An arginine on a β-strand sets the character of this site. It carries a positive charge in the middle of a mixed surface, where acids, other basic residues and small alanines sit close together. The target is a PaaI family thioesterase from Cloacibacillus evryensis, and the binder is an antibody Fv, with one heavy and one light variable domain. Structures and binding changes alike are computed, not measured: a model predicts each interface and scores it.

Target sequence: MAEAKKLNSWCFVCGAENPQGLHIKKLRTEHGCRCDFTVERGWCGYAGILHGGIHAAILDEIMGDAVNDRLKTAVTLDMTIRYISPGREGMALVCEGEVASVSGRRAKARGTIREAATGKLISEATGHYLRVDVENLKERADGQDAAGI

Starting antibody, heavy then light: VH: EVQLQESGPSLVKPSQTLSLTCSVTGDSVTSDVWSWIRKFPGNKLEYMGYIISNGSAYYHPSLKSRISITRDTSKNQHYLQLSSVTTEDTATYYCANLEKDYWGEGTLVTVSA VL: DIVLTQSPATLSVTPGDSVSLSCRASQSISKFLHWYQQKSHESPRLLIKYASTLESGIPSRFSGSGSGTDFTLSINSVETEDFGMYFCQQIDESPVTFGGGTKLEIK

Here is the predicted structure of the unmutated complex.
């Protein structure tokens, strides 16, 4: 548990120690994970519109968290995102994610970002995830830093 | 099954604060979005505002100076307060979750001297 | 605010008739329009999402069409349980607004 806390504390989306992170607070749901958030100015690109990469980061975090309930620790293999309507500075949004299927060490997940007031679909995603050993993740990170390449 | 039930006084005097409670069963007030909508005489519907799971509330601009939406997690309730009411605030008040199409039964509030 | 104008205000029909209800928006809202039914002494009930997507549990005699500014709710062969109020709602931009409603009543 202490090692998992260190791994999560610098997460761009939810890590409390990452000063450049989004600091998204996550909740468990009956079917997976969600977060409610307001689009901040610093997350926007052109004309106050939520950056497409921020959609991706939040969707990946929430789907991955739903998957981790089943696979303990997983990494993203791929993700497909559809952008339906713009998120704008000041909008209240809800991201929800759930597991679609699990097969061995792999899982498929789906997620949505919706406007909180009405459920208006803002973006949606599907993703594929692979269970990994926490020690393997730490070894790759340490090896990269140690090699200096 | 999710159920919503509004409660509060049916008669409020002008200039007072209208206070309503929405009791939620089958879902959590802290893990979903909860809205207030009112239907005026003549069937006009107005979306008043909502509260999201992190406790932040959002309001219709025309009501922003006199509306408050709050919640009590221990009672699984959320609340509407509308200050400085006039007879034009007479309406049936609904608590709802629009995305999931959950609605309370509605409660008629009459503002009259 | 986006104004939704519903017409007619009242539509009197005999069960078995087919009807169409109109909702017109003051500006383009793409397909971000929902339809609700409200029967006497009941809460509103979602029928159609995103102009044309039928909600689960809603009979197939209901359908929706349109985009931009001009939207239609159609009821093929009205049944006695269908009488009541019908509202359109736009969710394209804040604040969320509703149309004034169409009353469907027995002739």
């Amino acid at each position: 548990m202490a090692e998992a806390k260190k791994l999560n504390s610098w997460c761009f989306v939810c890590g409390a120690e990452n000063p450049q992170g989004l600091h998204i607070k996550k909740l468990r749901t009956e079917h997976g994970c969600r977060c409610d958030f307001t689009v901040e100015r610093g997350w926007c690109g052109y004309a106050g519109i939520l950056h497409g990469g921020i959609h991706a980061a939040i969707l990946d975090e929430i789907m991955g968290d739903a998957v981790n309930d089943r696979l303990k620790t997983a990494v993203t293999l791929d993700m497909t995102i559809r952008y339906i309507s713009p998120g704008r500075e000041g909008m209240a949004l809800v991201c929800e994610g759930e597991v679609a299927s699990v097969s061995g060490r792999r899982a498929k997940a789906r997620g949505t970002i919706r406007e909180a007031a009405t459920g208006k679909l803002i973006s949606e995603a599907t993703g594929h995830y692979l269970r990994v050993d926490v020690e393997n993740l730490k070894e790759r990170a340490d090896g990269q830093d140690a090699a200096g390449i | 099954e999710v159920q919503l039930q509004e409660s509060g006084p049916s008669l409020v005097k002008p200039s007072q604060t209208l206070s309503l409670t929405c009791s939620v069963t089958g879902d959590s007030v802290t893990s979903d979005v909860w809205s207030w909508i009112r239907k005026f005489p003549g069937n006009k519907l107005e979306y008043m505002g909502y509260i999201i799971s992190n406790g932040s509330a959002y309001y219709h601009p025309s009501l922003k100076s006199r509306i408050s939406i709050t919640r009590d997690t221990s009672k699984n309730q959320h609340y509407l307060q509308l200050s400085s009411v006039t007879t034009e605030d007479t309406a049936t008040y609904y608590c709802a979750n629009l995305e999931k199409d959950y609605w309370g039964e509605g409660t008629l509030v009459t503002v009259s001297a | 605010d986006i104004v939704l104008t519903q017409s007619p205000a009242t539509l009197s029909v005999t069960p078995g008739d087919s009807v169409s209800l109109s909702c017109r928006a003051s500006q383009s809202i793409s397909k971000f329009l929902h339809w609700y039914q409200q029967k006497s002494h009941e809460s509103p009930r979602l029928l159609i999402k995103y102009a044309s997507t039928l909600e689960s549990g809603i009979p197939s005699r209901f359908s929706g069409s349109g985009s931009g500014t001009d939207f239609t709710l159609s009821i093929n062969s009205v049944e006695t349980e269908d009488f009541g109020m019908y509202f359109c709602q736009q969710i394209d931009e804040s604040p969320v607004t509703f149309g004034g409603g169409t009353k469907l009543e027995i002739k």

Numbering simply runs along each chain as shown, so it won't match the usual antibody schemes. The arginine is the target's R34. In the starting design, heavy D32 forms a salt bridge with it and the backbone of heavy S31 hydrogen-bonds to it. Heavy V33 and Y50 cover the target's A116, with Y50 also reaching A92 and A117. On the light side, F32 lies against S85 and K120, I91 packs on T118 and K120, and D92 pairs its charge with K120. Each mutant below is compared with the template, meaning the best design so far.

The first mutant combines heavy S53Y, heavy E99Y and light Y50A. In the template, heavy S53 hydrogen-bonds to the target's D36 through both backbone and side chain. Heavy E99 forms a salt bridge with R114 but also sits near E96, another acid. Light Y50 hydrogen-bonds to the backbone of L121. The mutant is predicted to bind far more weakly, and the model can't place it reliably, so there are no new contacts to read. One plausible cause is size: tyrosine is much bulkier than the serine that nestles beside D36. The starting design remains the template.

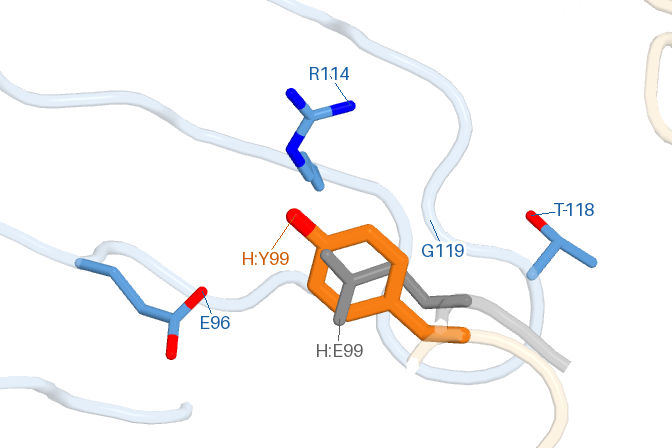
Heavy E99Y near the target's E96, R114, T118 and G119, with the old side chain in gray, the new one in orange and the target in blue. These views use one predicted model apiece and draw its polar contacts as dashes; the text counts only contacts that most of the models share.

The second mutant carries heavy D32E, V33T and E99H, plus light S94M. Heavy D32 holds the salt bridge with R34, V33 packs on A116, and E99 has its mixed position between R114 and E96. Light S94 has no lasting contact with the target. This mutant is a better predicted binder and becomes the template. T33 keeps its packing on A116 and adds a hydrogen bond to that residue's backbone, while M94 reaches E115 and A117. H99 still rests on R114 and G119. There are costs: E32 only grazes R34, and heavy Y47 and Y50 lose some contacts with the alanines. The gain may come partly from removing a negative charge beside E96, though E99Y removed it too, in a group that failed, so the replacement side chain or its companions must also matter.

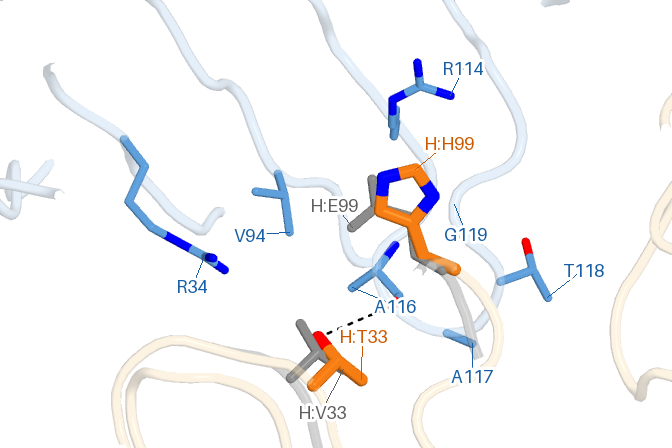
Heavy E99H and V33T, with the target's R34, V94, R114, A116, A117, T118 and G119.

Next come heavy S31Y and K100R. S31 touches the target only through its backbone hydrogen bond to R34, and K100 makes no steady contact. With both mutations in place, the modelled interaction gets stronger, and this mutant is the new template. Y31 keeps the backbone bond and lays its ring against T29 and R34. R100 forms a salt bridge with E96, although it also sits near the like-charged R34. Light Y50 picks up a hydrogen bond to R114. A likely contributor is the new pairing of opposite charges at E96, but the two mutations arrive together and can't be ranked.

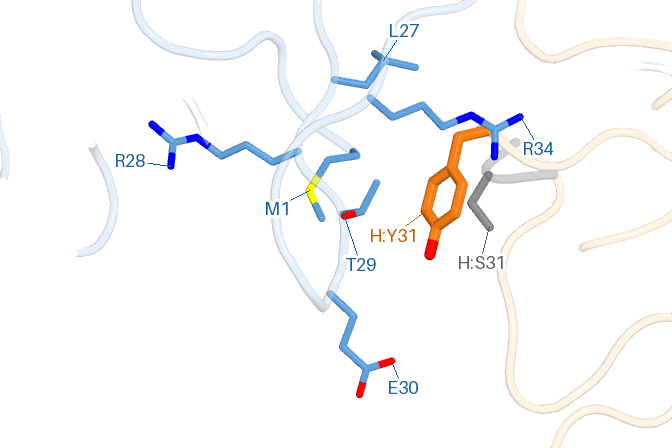
Heavy S31Y beside the target's M1, L27, R28, T29, E30 and R34.

The same two positions change again in a mutant with heavy Y31D and R100S. In the template, Y31 packs on T29 and R34 while its backbone bonds to R34, and R100 pairs with E96. The pair of mutations is predicted to weaken binding severely, so the template stands. D31 retains only the backbone bond, and S100 has no steady contact. Serine is uncharged, so it can't replace the arginine's attraction to E96, which probably accounts for some of the loss.

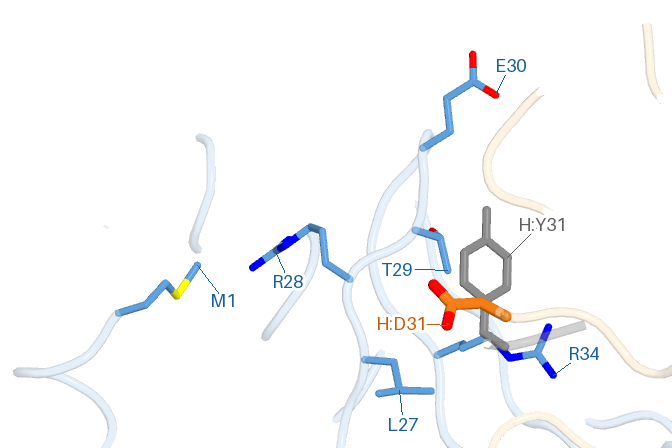
Heavy Y31D, drawn with the target's M1, L27, R28, T29, E30 and R34.

Another mutant brings heavy I52N and S56K together with light Y50D. Heavy I52 just grazes D36 and A116, and S56 touches nothing steadily. Light Y50 looks busier: its side chain hydrogen-bonds to R114 and to the backbone of G119 and L121. The trio is predicted to improve binding, and it becomes the template. Yet D50 and K56 make no steady contact, and N52 only brushes A92. Elsewhere, heavy Y31 moves its packing from T29 and R34 to L27, and T33 trades its hydrogen bond for packing on A117. These contacts don't explain the gain; they show only that light Y50's hydrogen bonds can be given up in this combination.

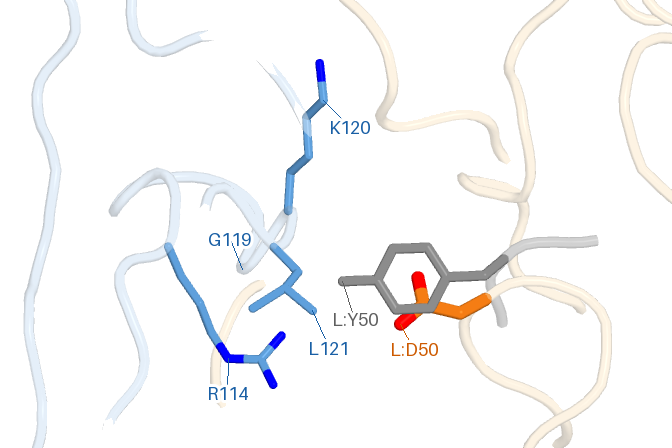
Light Y50D, with the target's R114, G119, K120 and L121.

Heavy Y50L, light F32L and light I91Y are tested together. Heavy Y50 packs on A117, light F32 on S85 and K120, and light I91 on T118 and K120. Against the template, this mutant is a poorer predicted binder, and it is not carried forward. The antibody shifts on the target. L50 still covers A117 and Y91 still meets T118 and K120, but L32 keeps K120 and loses S85. Heavy T33 and S53 gain hydrogen bonds to R34, while the packing of Y31 on L27 disappears. Leucine is smaller than phenylalanine and has no aromatic ring, which may be why the light chain's cover is thinner.

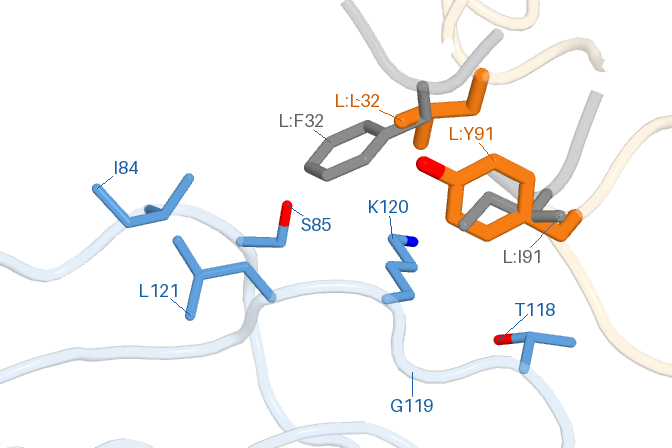
Light I91Y and F32L, facing the target's I84, S85, T118, G119, K120 and L121.

A heavy-chain mutant has Y31R, Y50G and R100Y. In the template, Y31 packs on L27 and its backbone bonds to R34, Y50 covers A117, and R100 pairs with E96. Predicted binding drops sharply, and the template is unchanged. The pose shifts again. R31 keeps the backbone bond and adds a side-chain hydrogen bond to the backbone of R28, but G50 has no steady contact and Y100 only skims A117 and T118. Heavy E32 now lies near E96. With the positive R100 gone, two acids facing each other is a likely penalty.

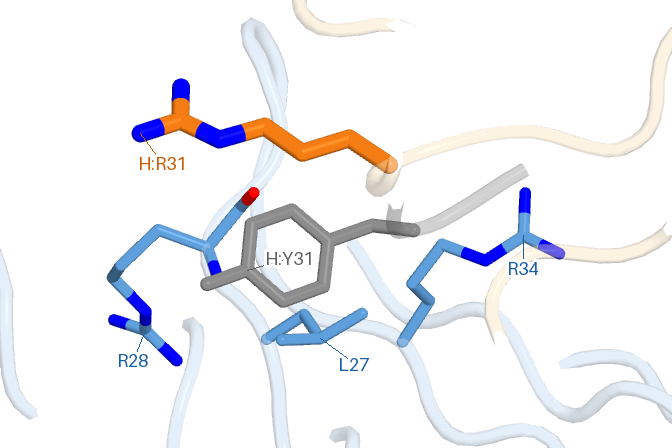
Heavy Y31R, with the old binder laid onto the new pose, near the target's L27, R28 and R34.

In another mutant, heavy E32W and Y50I join light D92K. By now the template's E32 has a full salt bridge with R34, Y50 packs on A117, and light D92 holds K120 with a salt bridge and a backbone hydrogen bond. This mutant is predicted to bind much more weakly, and the template stays. No dependable pose emerges, so its contacts can't be compared. Charge offers a reasonable explanation: D92K puts a lysine where an acid had faced the target's lysine.

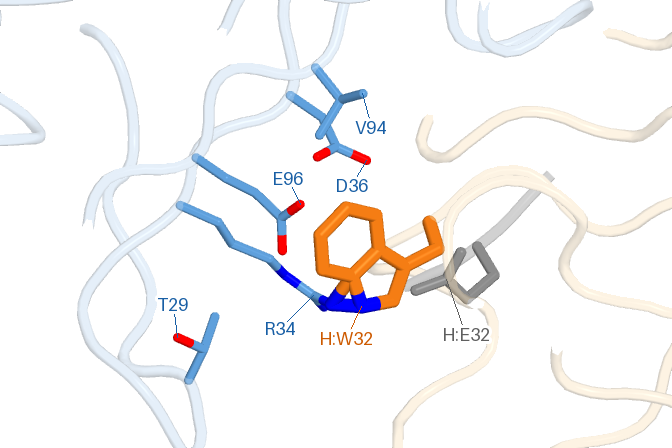
Heavy E32W, with the target's T29, R34, D36, V94 and E96.

Heavy E32Y with light M94L revisits the acid at R34. E32 is salt-bridged to that arginine, while M94 merely grazes E115 and T118. The mutations are predicted to impair binding, by a plain margin, and the template is kept. Y32 packs on R34, L94 grazes the same two residues as before, and heavy H99 gains a hydrogen bond to E96. Tyrosine can lie against an arginine but can't supply the negative charge, so the lost salt bridge probably matters.

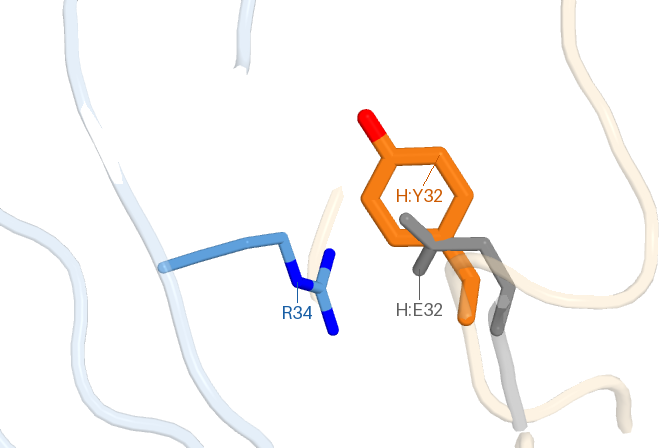
Heavy E32Y against the target's R34.

Four mutations then come together: heavy Y31M, T33V and R100S, with light V96S. Y31 packs on L27 and bonds through its backbone to R34; T33 packs on A116 and A117; R100 pairs with E96; light V96 just grazes T118. The modelled interaction gets far weaker, leaving the template in place. V33 covers both alanines as before, but M31 only brushes R34 and D36, and S96 loses T118. S100 hydrogen-bonds to R34, and H99 gains contacts with V94, E96 and A116. These gains don't make up the difference, perhaps because neutral S100 no longer balances E96.

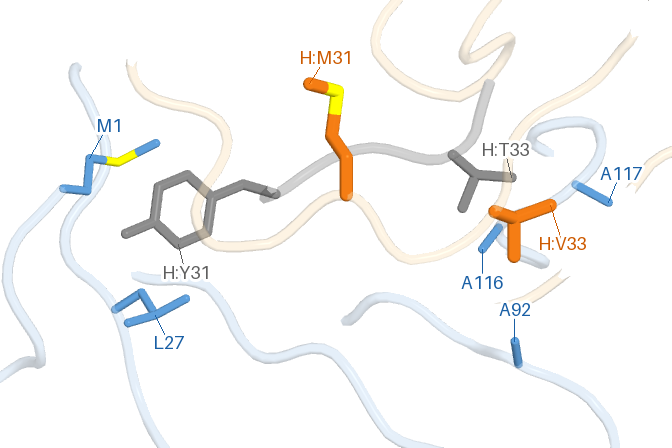
Heavy T33V and Y31M, with the target's M1, L27, A92, A116 and A117.

Heavy L98V and light F32P make up another mutant. L98 has only slight contact with A117 and T118, while F32 packs on S85 and K120. Against the template, it is a far poorer predicted binder and is set aside. The model finds no trustworthy placement, so the new contacts are unknown. Proline has no aromatic ring to replace the phenylalanine's broad surface, a likely handicap.

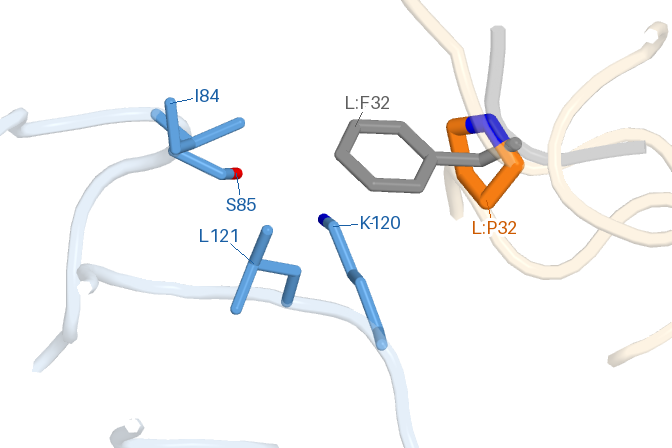
Light F32P, laid onto the earlier design's pose, near the target's I84, S85, K120 and L121.

The pairing of heavy R100E and light F32H reverses one charge and adds a polar ring. R100 bridges to E96 but sits near R34; F32 packs on S85 and K120. The result is predicted to weaken binding greatly, and the template holds. E100 does form a salt bridge with R34, and H32 hydrogen-bonds to S85 while packing on K120 and L121. Heavy L98 and H99 also gain contacts, but Y31 loses its backbone bond and T33 its packing on A116. The new acid sits close to E96, and that repulsion may contribute to the loss.

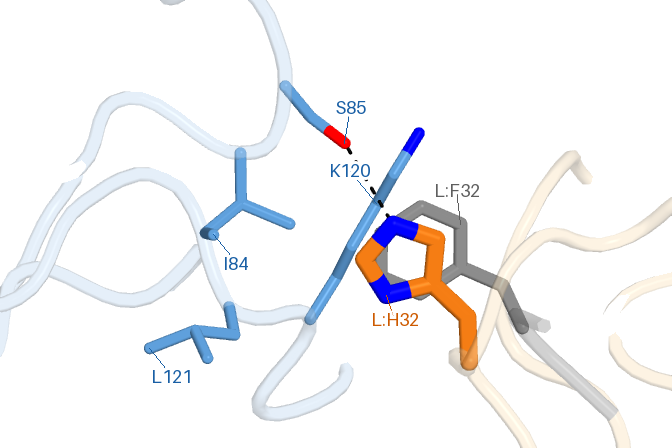
Light F32H beside the target's I84, S85, K120 and L121.

Heavy Y50V and N54S are combined with light I91T and D92E. Y50 covers A117, N54 just touches T38, I91 packs on T118 and K120, and D92 grips K120 by charge and backbone. This mutant is predicted to bind far more weakly, so the template doesn't change. Much of the interface survives: V50 stays on A117, and E92 keeps both of D92's links. S54 gains packing and a backbone hydrogen bond at D36, and heavy Y58 reaches T38 and A92. T91 gains a backbone bond to K120 but no longer packs on it. The contacts alone don't account for so large a drop.

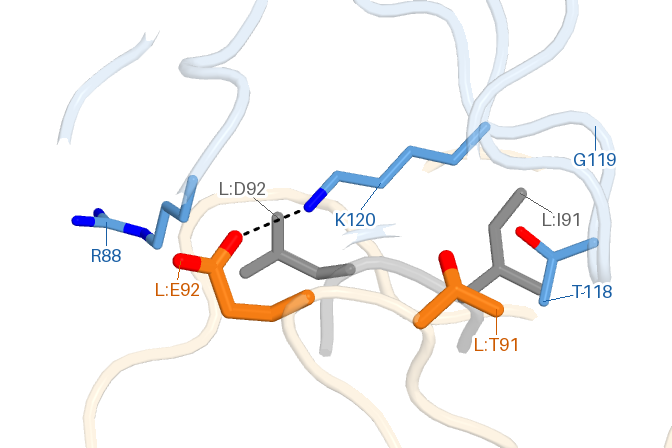
Light I91T and D92E, with the target's R88, T118, G119 and K120.

Heavy Y31S and light M94P form a smaller set. Y31 packs on L27 and holds R34 through its backbone, while M94 grazes E115 and T118. Together they are predicted to impair binding badly, and the template remains. S31 keeps the backbone bond but not the packing, and P94 still skims E115. Heavy Y58 gains contacts with T38 and A92. Serine is too small to replace the tyrosine's ring over L27, which may be part of the problem.

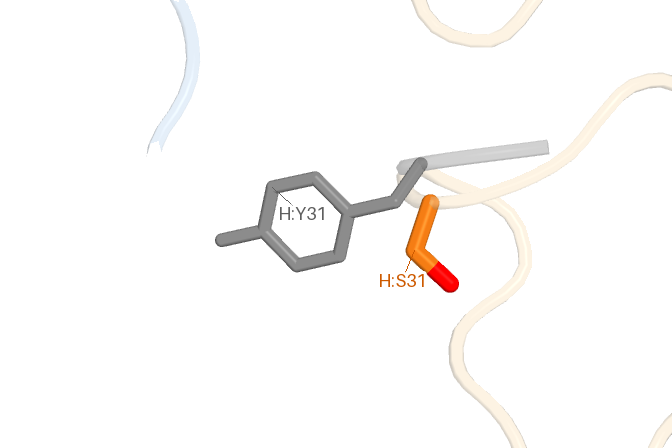
Heavy Y31S, with the old binder laid onto the new pose; no target residue is close enough to be drawn.

Heavy L98D is joined by light F32H, I91T and D92R. L98 lightly touches A117 and T118, F32 packs on S85 and K120, I91 on T118 and K120, and D92 pairs with K120. The mutant is a far poorer predicted binder than the template, which stays. Its placement is too uncertain to give contacts. As with D92K, a positive side chain replaces the acid facing K120, so repulsion is a fair suspicion.

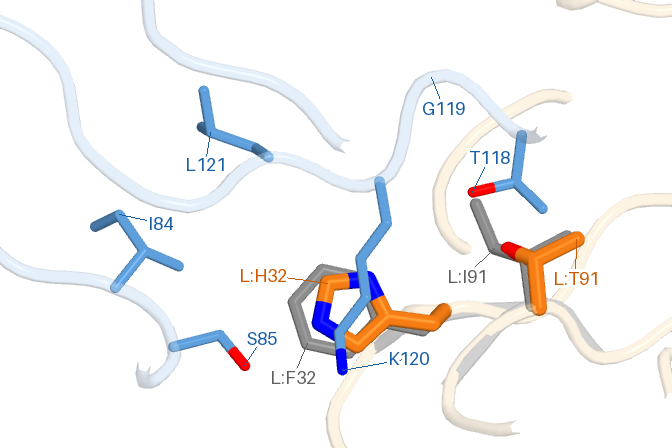
Light F32H and I91T, laid onto the earlier design's pose, with the target's I84, S85, T118, G119, K120 and L121.

The best design overall is therefore the mutant that introduced heavy I52N and S56K with light Y50D, on top of the two earlier improvements. It is predicted to bind far more tightly than the starting antibody.

Best design, heavy then light: VH: EVQLQESGPSLVKPSQTLSLTCSVTGDSVTYETWSWIRKFPGNKLEYMGYINSNGKAYYHPSLKSRISITRDTSKNQHYLQLSSVTTEDTATYYCANLHRDYWGEGTLVTVSA VL: DIVLTQSPATLSVTPGDSVSLSCRASQSISKFLHWYQQKSHESPRLLIKDASTLESGIPSRFSGSGSGTDFTLSINSVETEDFGMYFCQQIDEMPVTFGGGTKLEIK

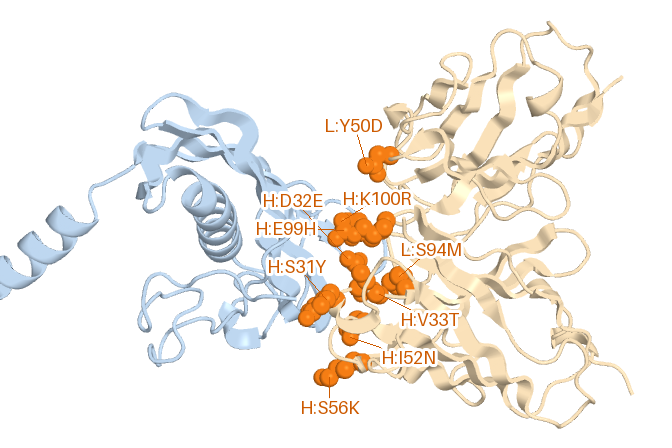
The whole final complex, with the target in pale blue, the binder in pale orange and the side chains that differ from the start as orange spheres.

What do the predictions favor here? Mostly, charges matched to their neighbors. At heavy 32, an acid suits the target's R34; tyrosine and tryptophan both appear in weaker mutants. At heavy 100, arginine suits E96, while serine, tyrosine and glutamate all come with large losses. At light 92, an acid suits K120, and lysine or arginine looks risky. Glutamate keeps the same contacts there, so its group's failure may lie elsewhere.

Around those charges, the site favors well-fitted packing. Tyrosine at heavy 31 covers L27, and aspartate, arginine, methionine and serine all fare worse in their groups. Heavy T33 sits well on A116 and A117. Heavy Y50 is worth keeping over A117, even though leucine and valine can still touch it. Histidine at heavy 99 works beside R114 and G119, where tyrosine came with a failure. On the light chain, F32 and I91 cover S85, T118 and K120, and none of their tested replacements appears in a better design. Light 50 is more forgiving, since aspartate is accepted without any steady contact.

Because every mutant combines several mutations, these are preferences, not proofs for single residues. The safest reading is to keep the acids facing R34 and K120, keep the arginine facing E96, preserve the aromatic cover, and avoid putting like charges together. A new hydrogen bond alone is a poor reason to give any of that up.